# Side-chain replacements in a nanobody designed against a MEDS domain-containing protein

The target is a MEDS domain-containing protein from Bacillaceae.

Target sequence: MQDLTKGHVLYLFKNQDQYISDVIEFVLSGLERNEYSIIIENDRMTPLIKESLTLKLNKSCLKKVEFINNYDFYYAKGDFRVNSIFDYLPNLIEGYSEQDLTVRSWAHVEWRDELEVSKKLSASEKEADLIVAKTKLLSVCAYDSDRVSQELKESLLFCHNFFVNE

Starting nanobody, numbered sequentially rather than by an antibody scheme: QVQLQESGGGLVQPGGSLRLSCAASGSISSIDAMGWYRQAPGKQREPVAISFSSGSTKYAEPVKGRFTISRDNAQNKVYLQMNSLKPEDTAVYYCWLNQYGSLRGSWGQGTQVTVSS

This is the structural model for those sequences.
């Protein structure tokens, strides 16, 4: 993770402490490159990550890290919408680019309803891959391995440049 | 550590064929997937064909019907038969292997494939 500078990364995790450590490393390596980090995460994990970052970073560095709630992000239009992921991300990246800022993103992908997700999610990750390729940004899509079937894992692998498995 | 060595790349005319080979050596325990990625100049590395331990295979849309992945599990080798090659297939082809429980997959050094008249 620390050596990657661009690309679409599939990250499967199981261990919470290791997950938090890897998010911290992602942010720290971004700061070394003078990049803004956008963390899309749930309300339970966000305080834990913020606590760790606050212990390691001064106020000036902390201003280069922004948290967005992942359910607000993915459910912006009422139900889990694969299009919401890809409607919002380009505008967010463009906004930072217009301010002459370079960004990276870490998104913890979660859903409430299993019925609609596996097919739509793979197609939407392919669209995200095209956007990441055009912007040349580092984008991590993190999944809890316990929620990812083997079939979904195989599909997700095919729409990412890199793979990290915990 | 796992080492991957590709071979079989080269220059070929459009419509021609090549067979890529990749040998895995080192500390190999439980293979989740083996396959091939490619990277054309100025583009991101992309998957081409992946063989999963489940028995499943997946191919990128532009190569379906033209490329065939196969494995020799006894020798830890993976092959890519590339038929009906097009100029758009020009890229560095990377062998890739992922072991179950590994932090990251392993990559080969890459082998150049050039399709030109």

All structures here are predicted, and every statement about binding is computed from them rather than measured.

Trial 1. The replacements L103F and R104D are evaluated together, and the resulting binder is predicted to be about as tight as the starting design, which remains the template. Both lie in CDR3. Leu103 forms a backbone-to-backbone hydrogen bond with target Asn165, whereas Phe103 instead packs against target Gln18, Val164 and Glu166. Position 104 only grazes the target with either charge, and binder Trp96 gains packing against target Phe163. The new packing may simply offset the lost hydrogen bond.

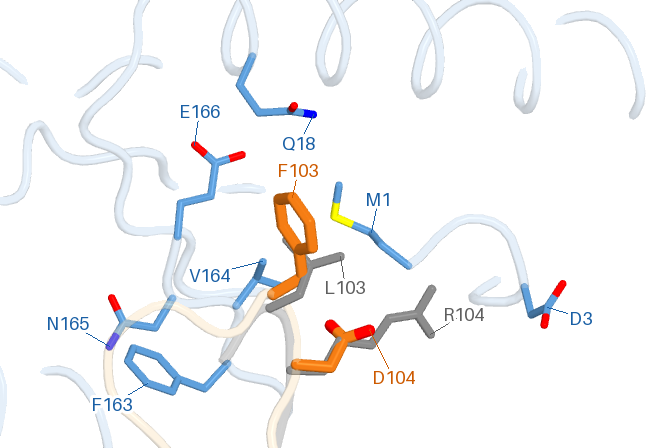
L103F and R104D near target Gln18 and Phe163 to Glu166, with old side chains in gray, new ones in orange and target residues in blue. These views use one predicted model apiece and draw its polar contacts as dashes; the text counts only contacts that most of the models share.

Trial 2. For F52Q with L103I, predicted affinity goes down, and the template is kept. Phe52, in CDR2, lies against Glu154 and Leu157 on a target helix. Glutamine trades that broad ring for a polar amide, while isoleucine adds a branch beside the CDR3 backbone that bonds to target Asn165. Neither new residue is placed with confidence, and either could be responsible.

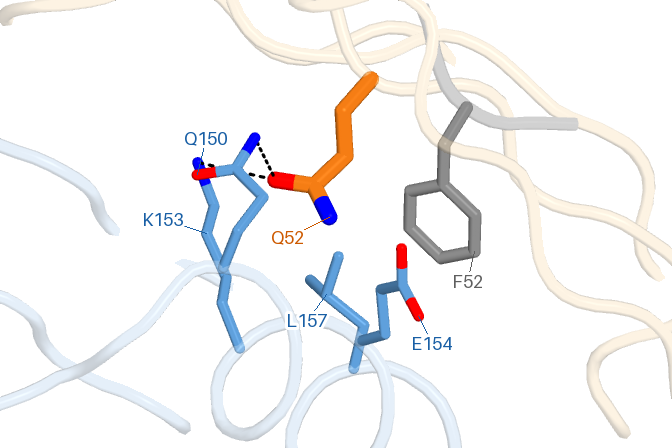
F52Q beside target Glu154 and Leu157.

Trial 3. With F52I alone, modelled binding weakens, so the template stands. No reliable pose emerges for the isoleucine. Because it is also nonpolar, the loss suggests that hydrophobicity is not enough here: covering target Leu157 and the aliphatic part of Glu154 may take the reach and flat face of a ring.

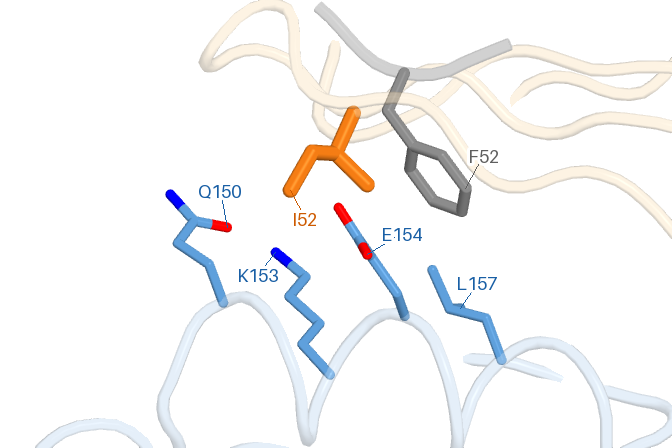
F52I beside target Glu154 and Leu157.

Trial 4. In this binder, K58Y and L103V together reduce predicted binding and are not retained. Lys58, in CDR2, packs against target Glu154 and Phe158, where its long carbon chain and positive tip suit a surface that is part aromatic and part acidic. Tyrosine gives up that charge and flexibility, and valine shortens and branches the side chain at 103. The new contacts are uncertain, and the two effects cannot be separated.

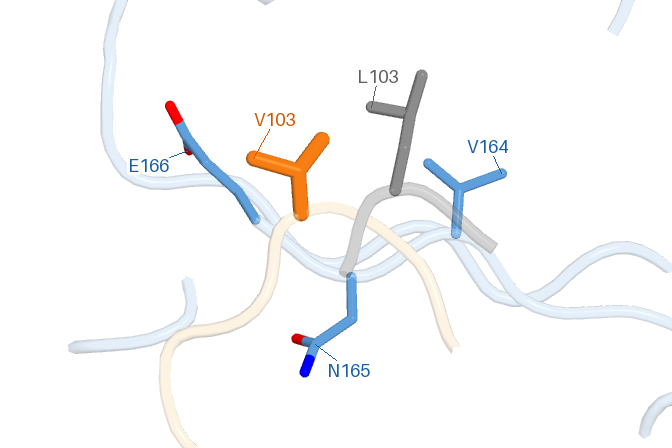
L103V next to target Val164, Asn165 and Glu166.

Trial 5. With Y59V, the binder is expected to bind about as tightly as the template, which stays unchanged. Tyr59, in CDR2, makes only marginal contact with target Phe158, so its ring probably contributes little. The valine variant has no dependable pose, however, which leaves that reading tentative.

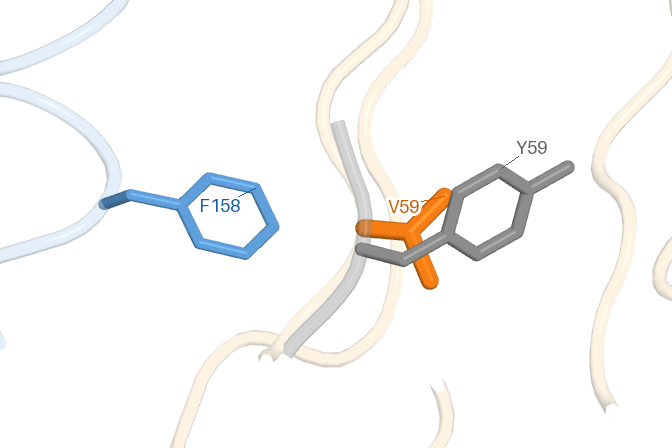
Y59V near target Phe158.

Trial 6. Given R104H, the model expects improved binding, and this variant becomes the template. Arg104 brushes target Met1, Asp3 and Phe163, and the smaller, largely neutral histidine brushes Met1 and Val164. Binder Trp96 gains packing against target Phe163, but it also did so in trial 1 without a net benefit. The contacts therefore do not fully explain the gain.

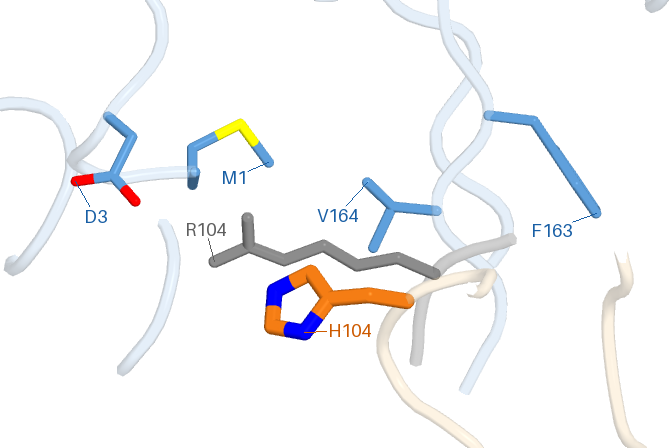
R104H among target Met1, Asp3, Phe163 and Val164.

Trial 7. The pair under evaluation is I50F and S56N, both in CDR2, and it gives a looser predicted binder than the template, so it is dropped. Ile50 packs against target Leu157 and Phe158, and the Ser56 hydroxyl forms a hydrogen bond with target Glu154. A phenyl ring could crowd the first contact, and a longer amide could misalign the second. Without a confident pose, neither explanation can be singled out.

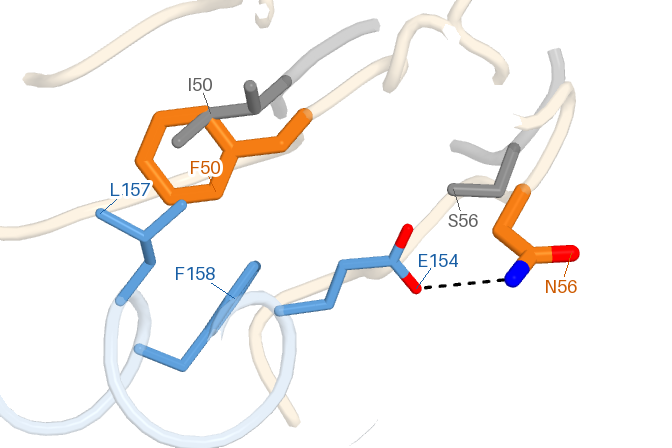
I50F and S56N facing target Glu154, Leu157 and Phe158.

Trial 8. For I50Q, predicted affinity falls sharply, and the template keeps Ile50. The model cannot place the glutamine reliably. A polar amide set against target Leu157 and Phe158 would shed water without finding hydrogen-bond partners in those side chains, a plausible reason for so large a loss.

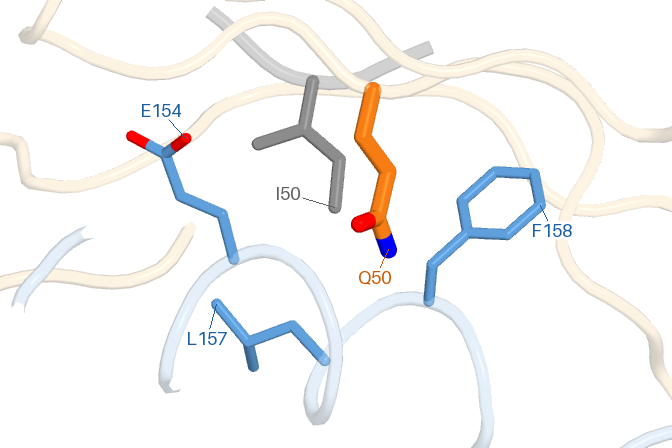
I50Q facing target Glu154, Leu157 and Phe158.

Trial 9. With I50F and Y59V, computed binding weakens, and neither is carried forward. Ile50 packs on target Leu157 and Phe158 and Tyr59 skims Phe158, but the positions of their replacements are unresolved. Y59V alone was roughly neutral on the earlier template, and both trials containing I50F lose ground. This points to the larger ring at 50 as the likelier cause, although it is not tested alone.

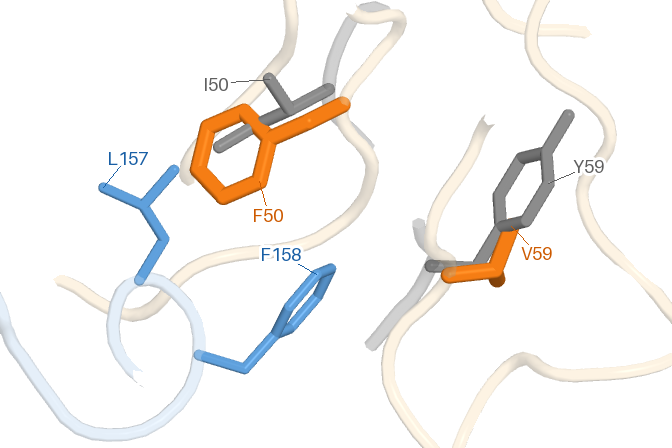
I50F and Y59V near target Leu157 and Phe158.

Trial 10. In this binder, Y59T combined with G105E reduces predicted binding, leaving the template in place. Tyr59 lightly touches target Phe158, and Gly105, in CDR3, lightly touches target Phe163. Glutamate adds bulk and charge near that ring and removes the backbone freedom of glycine. This may be the costlier change, but the threonine cannot be excluded, and the pose is too uncertain to decide.

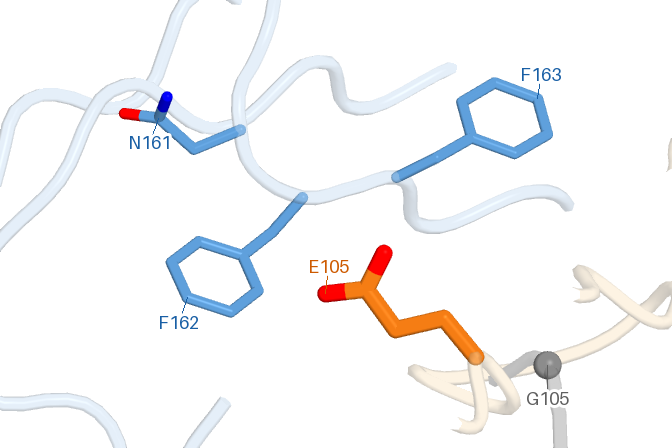
G105E near target Asn161, Phe162 and Phe163.

Trial 11. With F52L and S102A, the binder is expected to bind far less tightly, and the template is unchanged. Leucine removes the ring that lies on target Glu154 and Leu157. Alanine removes the hydroxyl of Ser102, a CDR3 residue in only glancing contact with target Asn165 and Glu166. No trustworthy pose results. The loss agrees with the earlier replacements of Phe52, though S102A may add to it.

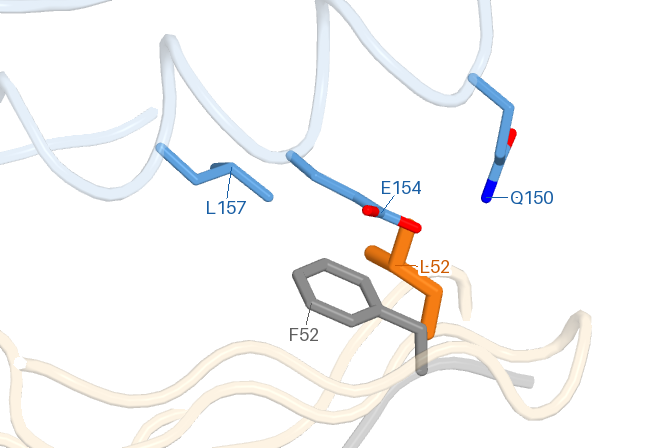
F52L beside target Gln150, Glu154 and Leu157.

Trial 12. Given I50P, the model expects greatly diminished binding, and the replacement is discarded. The proline has no well-defined pose. It offers less surface to target Leu157 and Phe158 than isoleucine does, and its constrained backbone, lacking an amide hydrogen, could distort the start of CDR2.

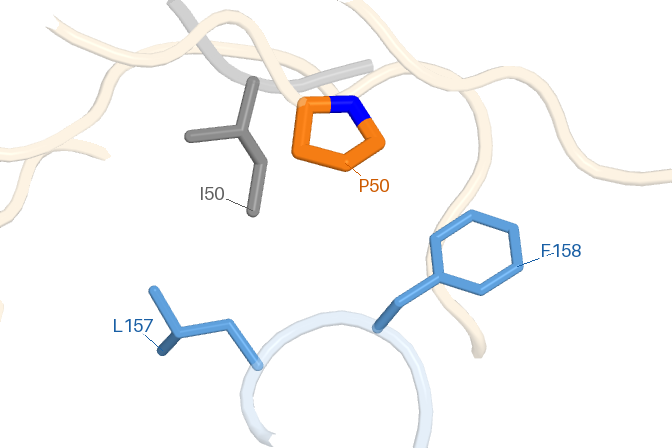
I50P facing target Leu157 and Phe158.

Trial 13. N98D is evaluated next and yields a much looser predicted binder, so the template is retained. Asn98, in CDR3, packs against Phe163 on a target strand, while the placement of aspartate is unresolved. The two side chains are almost the same size, which implicates the new negative charge or the lost hydrogen-bond donor. A carboxylate is costly to bury against an aromatic ring.

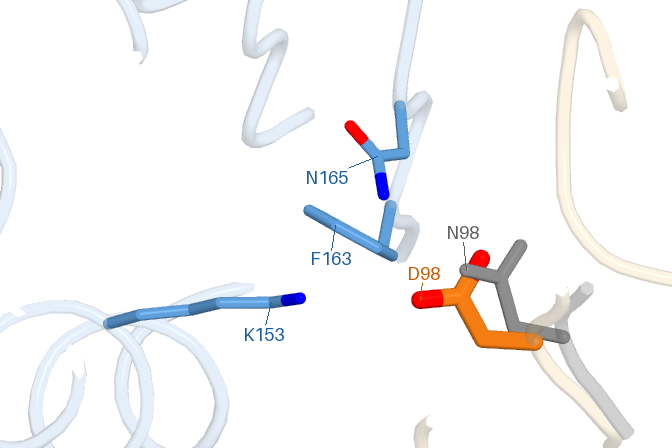
N98D near target Lys153, Phe163 and Asn165.

Trial 14. For L103K, predicted affinity rises sharply, and this variant becomes the template. Like Leu103 in the preceding template, Lys103 bonds through its backbone to target Asn165 and packs against Glu166. Elsewhere, binder framework residue Gln44 gains a hydrogen bond to the backbone of target Lys6. A positive charge beside Glu166 is plausibly favorable, but no salt bridge appears in this model, so the local contacts alone do not account for the size of the gain.

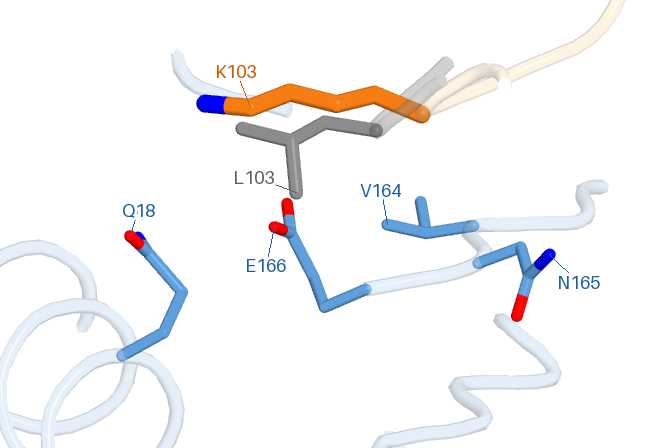
L103K near target Gln18, Val164, Asn165 and Glu166.

Trial 15. With F52R and G105L, modelled binding weakens greatly, and the template stands. Arginine could in principle pair with target Glu154, but it sacrifices the phenyl ring that also covers Leu157. Gly105 has no consistent target contact in this template, and leucine there could restrict the CDR3 backbone. Neither residue is confidently positioned, so their shares of the loss are unknown.

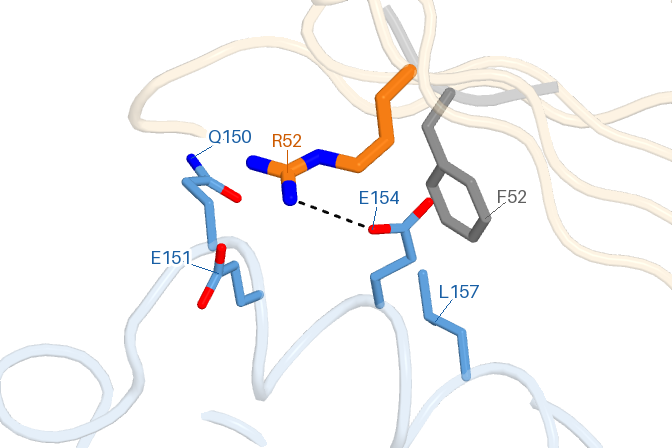
F52R among target Gln150, Glu151, Glu154 and Leu157.

Trial 16. In this binder, N98H together with H104Y boosts predicted binding, and both enter the template. His98 keeps the packing of Asn98 against target Phe163 and extends it to Asn165. His104 only skims target Phe163, whereas Tyr104 packs against Val164, which binder Lys103 now contacts as well. The larger rings appear to cover more of the target strand, but neither replacement can be credited alone.

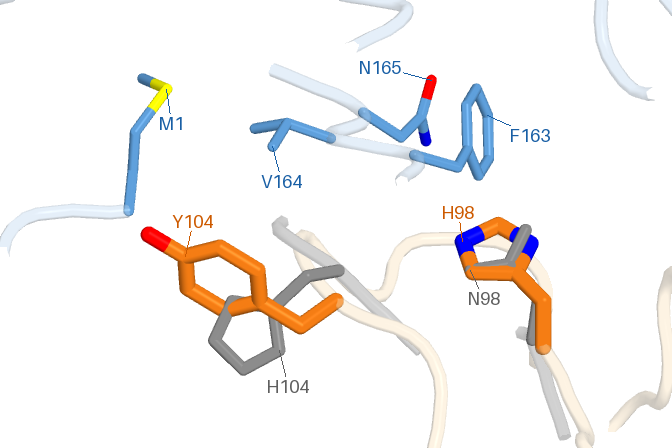
N98H and H104Y near target Met1, Phe163, Val164 and Asn165.

The design from trial 16 is the best overall and is predicted to bind far more tightly than the start, with a confidently modelled interface. It carries N98H, L103K and, by way of histidine, R104Y.

Final sequence: QVQLQESGGGLVQPGGSLRLSCAASGSISSIDAMGWYRQAPGKQREPVAISFSSGSTKYAEPVKGRFTISRDNAQNKVYLQMNSLKPEDTAVYYCWLHQYGSKYGSWGQGTQVTVSS

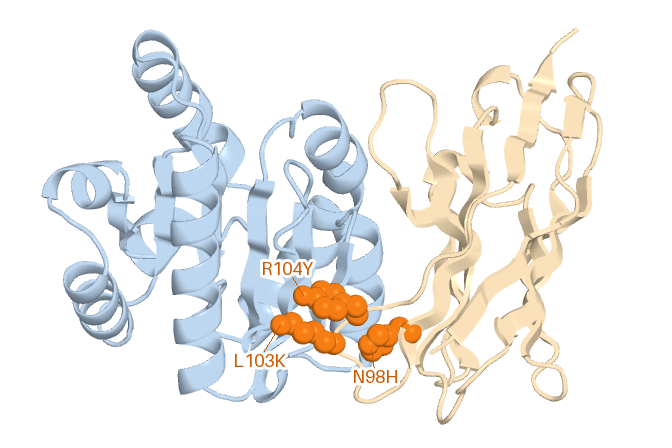
The final complex, with the target in pale blue, the binder in pale orange and the side chains that differ from the start as orange spheres.

The predictions favor a binder that covers two parts of this target. On the helix spanning Lys153 to Phe158, they favor the starting residues: an aromatic Phe52 over Glu154 and Leu157, and a nonpolar, moderately sized Ile50 against Phe158. Binder Pro47 and Lys58 add packing on Phe158, Ser54 and Ser56 offer short hydroxyl side chains to Glu154, and Asp32 forms a salt bridge with Lys153.

Along the target segment from Phe163 to Glu166, the predicted gains come from CDR3. The favored arrangement puts the rings of Trp96 and His98 on Phe163 and Tyr104 on Val164. It also has a long, positive Lys103, which keeps the backbone bond to Asn165 and, in the final model, forms a salt bridge with Glu166. Framework residues Gln44 and Arg45 add hydrogen bonds to target Lys6 and Asn161, respectively.

The predictions disfavor glutamine or proline at binder position 50, loss of the ring at 52, and a negative charge at 98. Phenylalanine at 50, isoleucine or valine at 103, and any replacement of Ser56, Lys58, Ser102 or Gly105 appear only in losing pairs, so the case against them is less certain.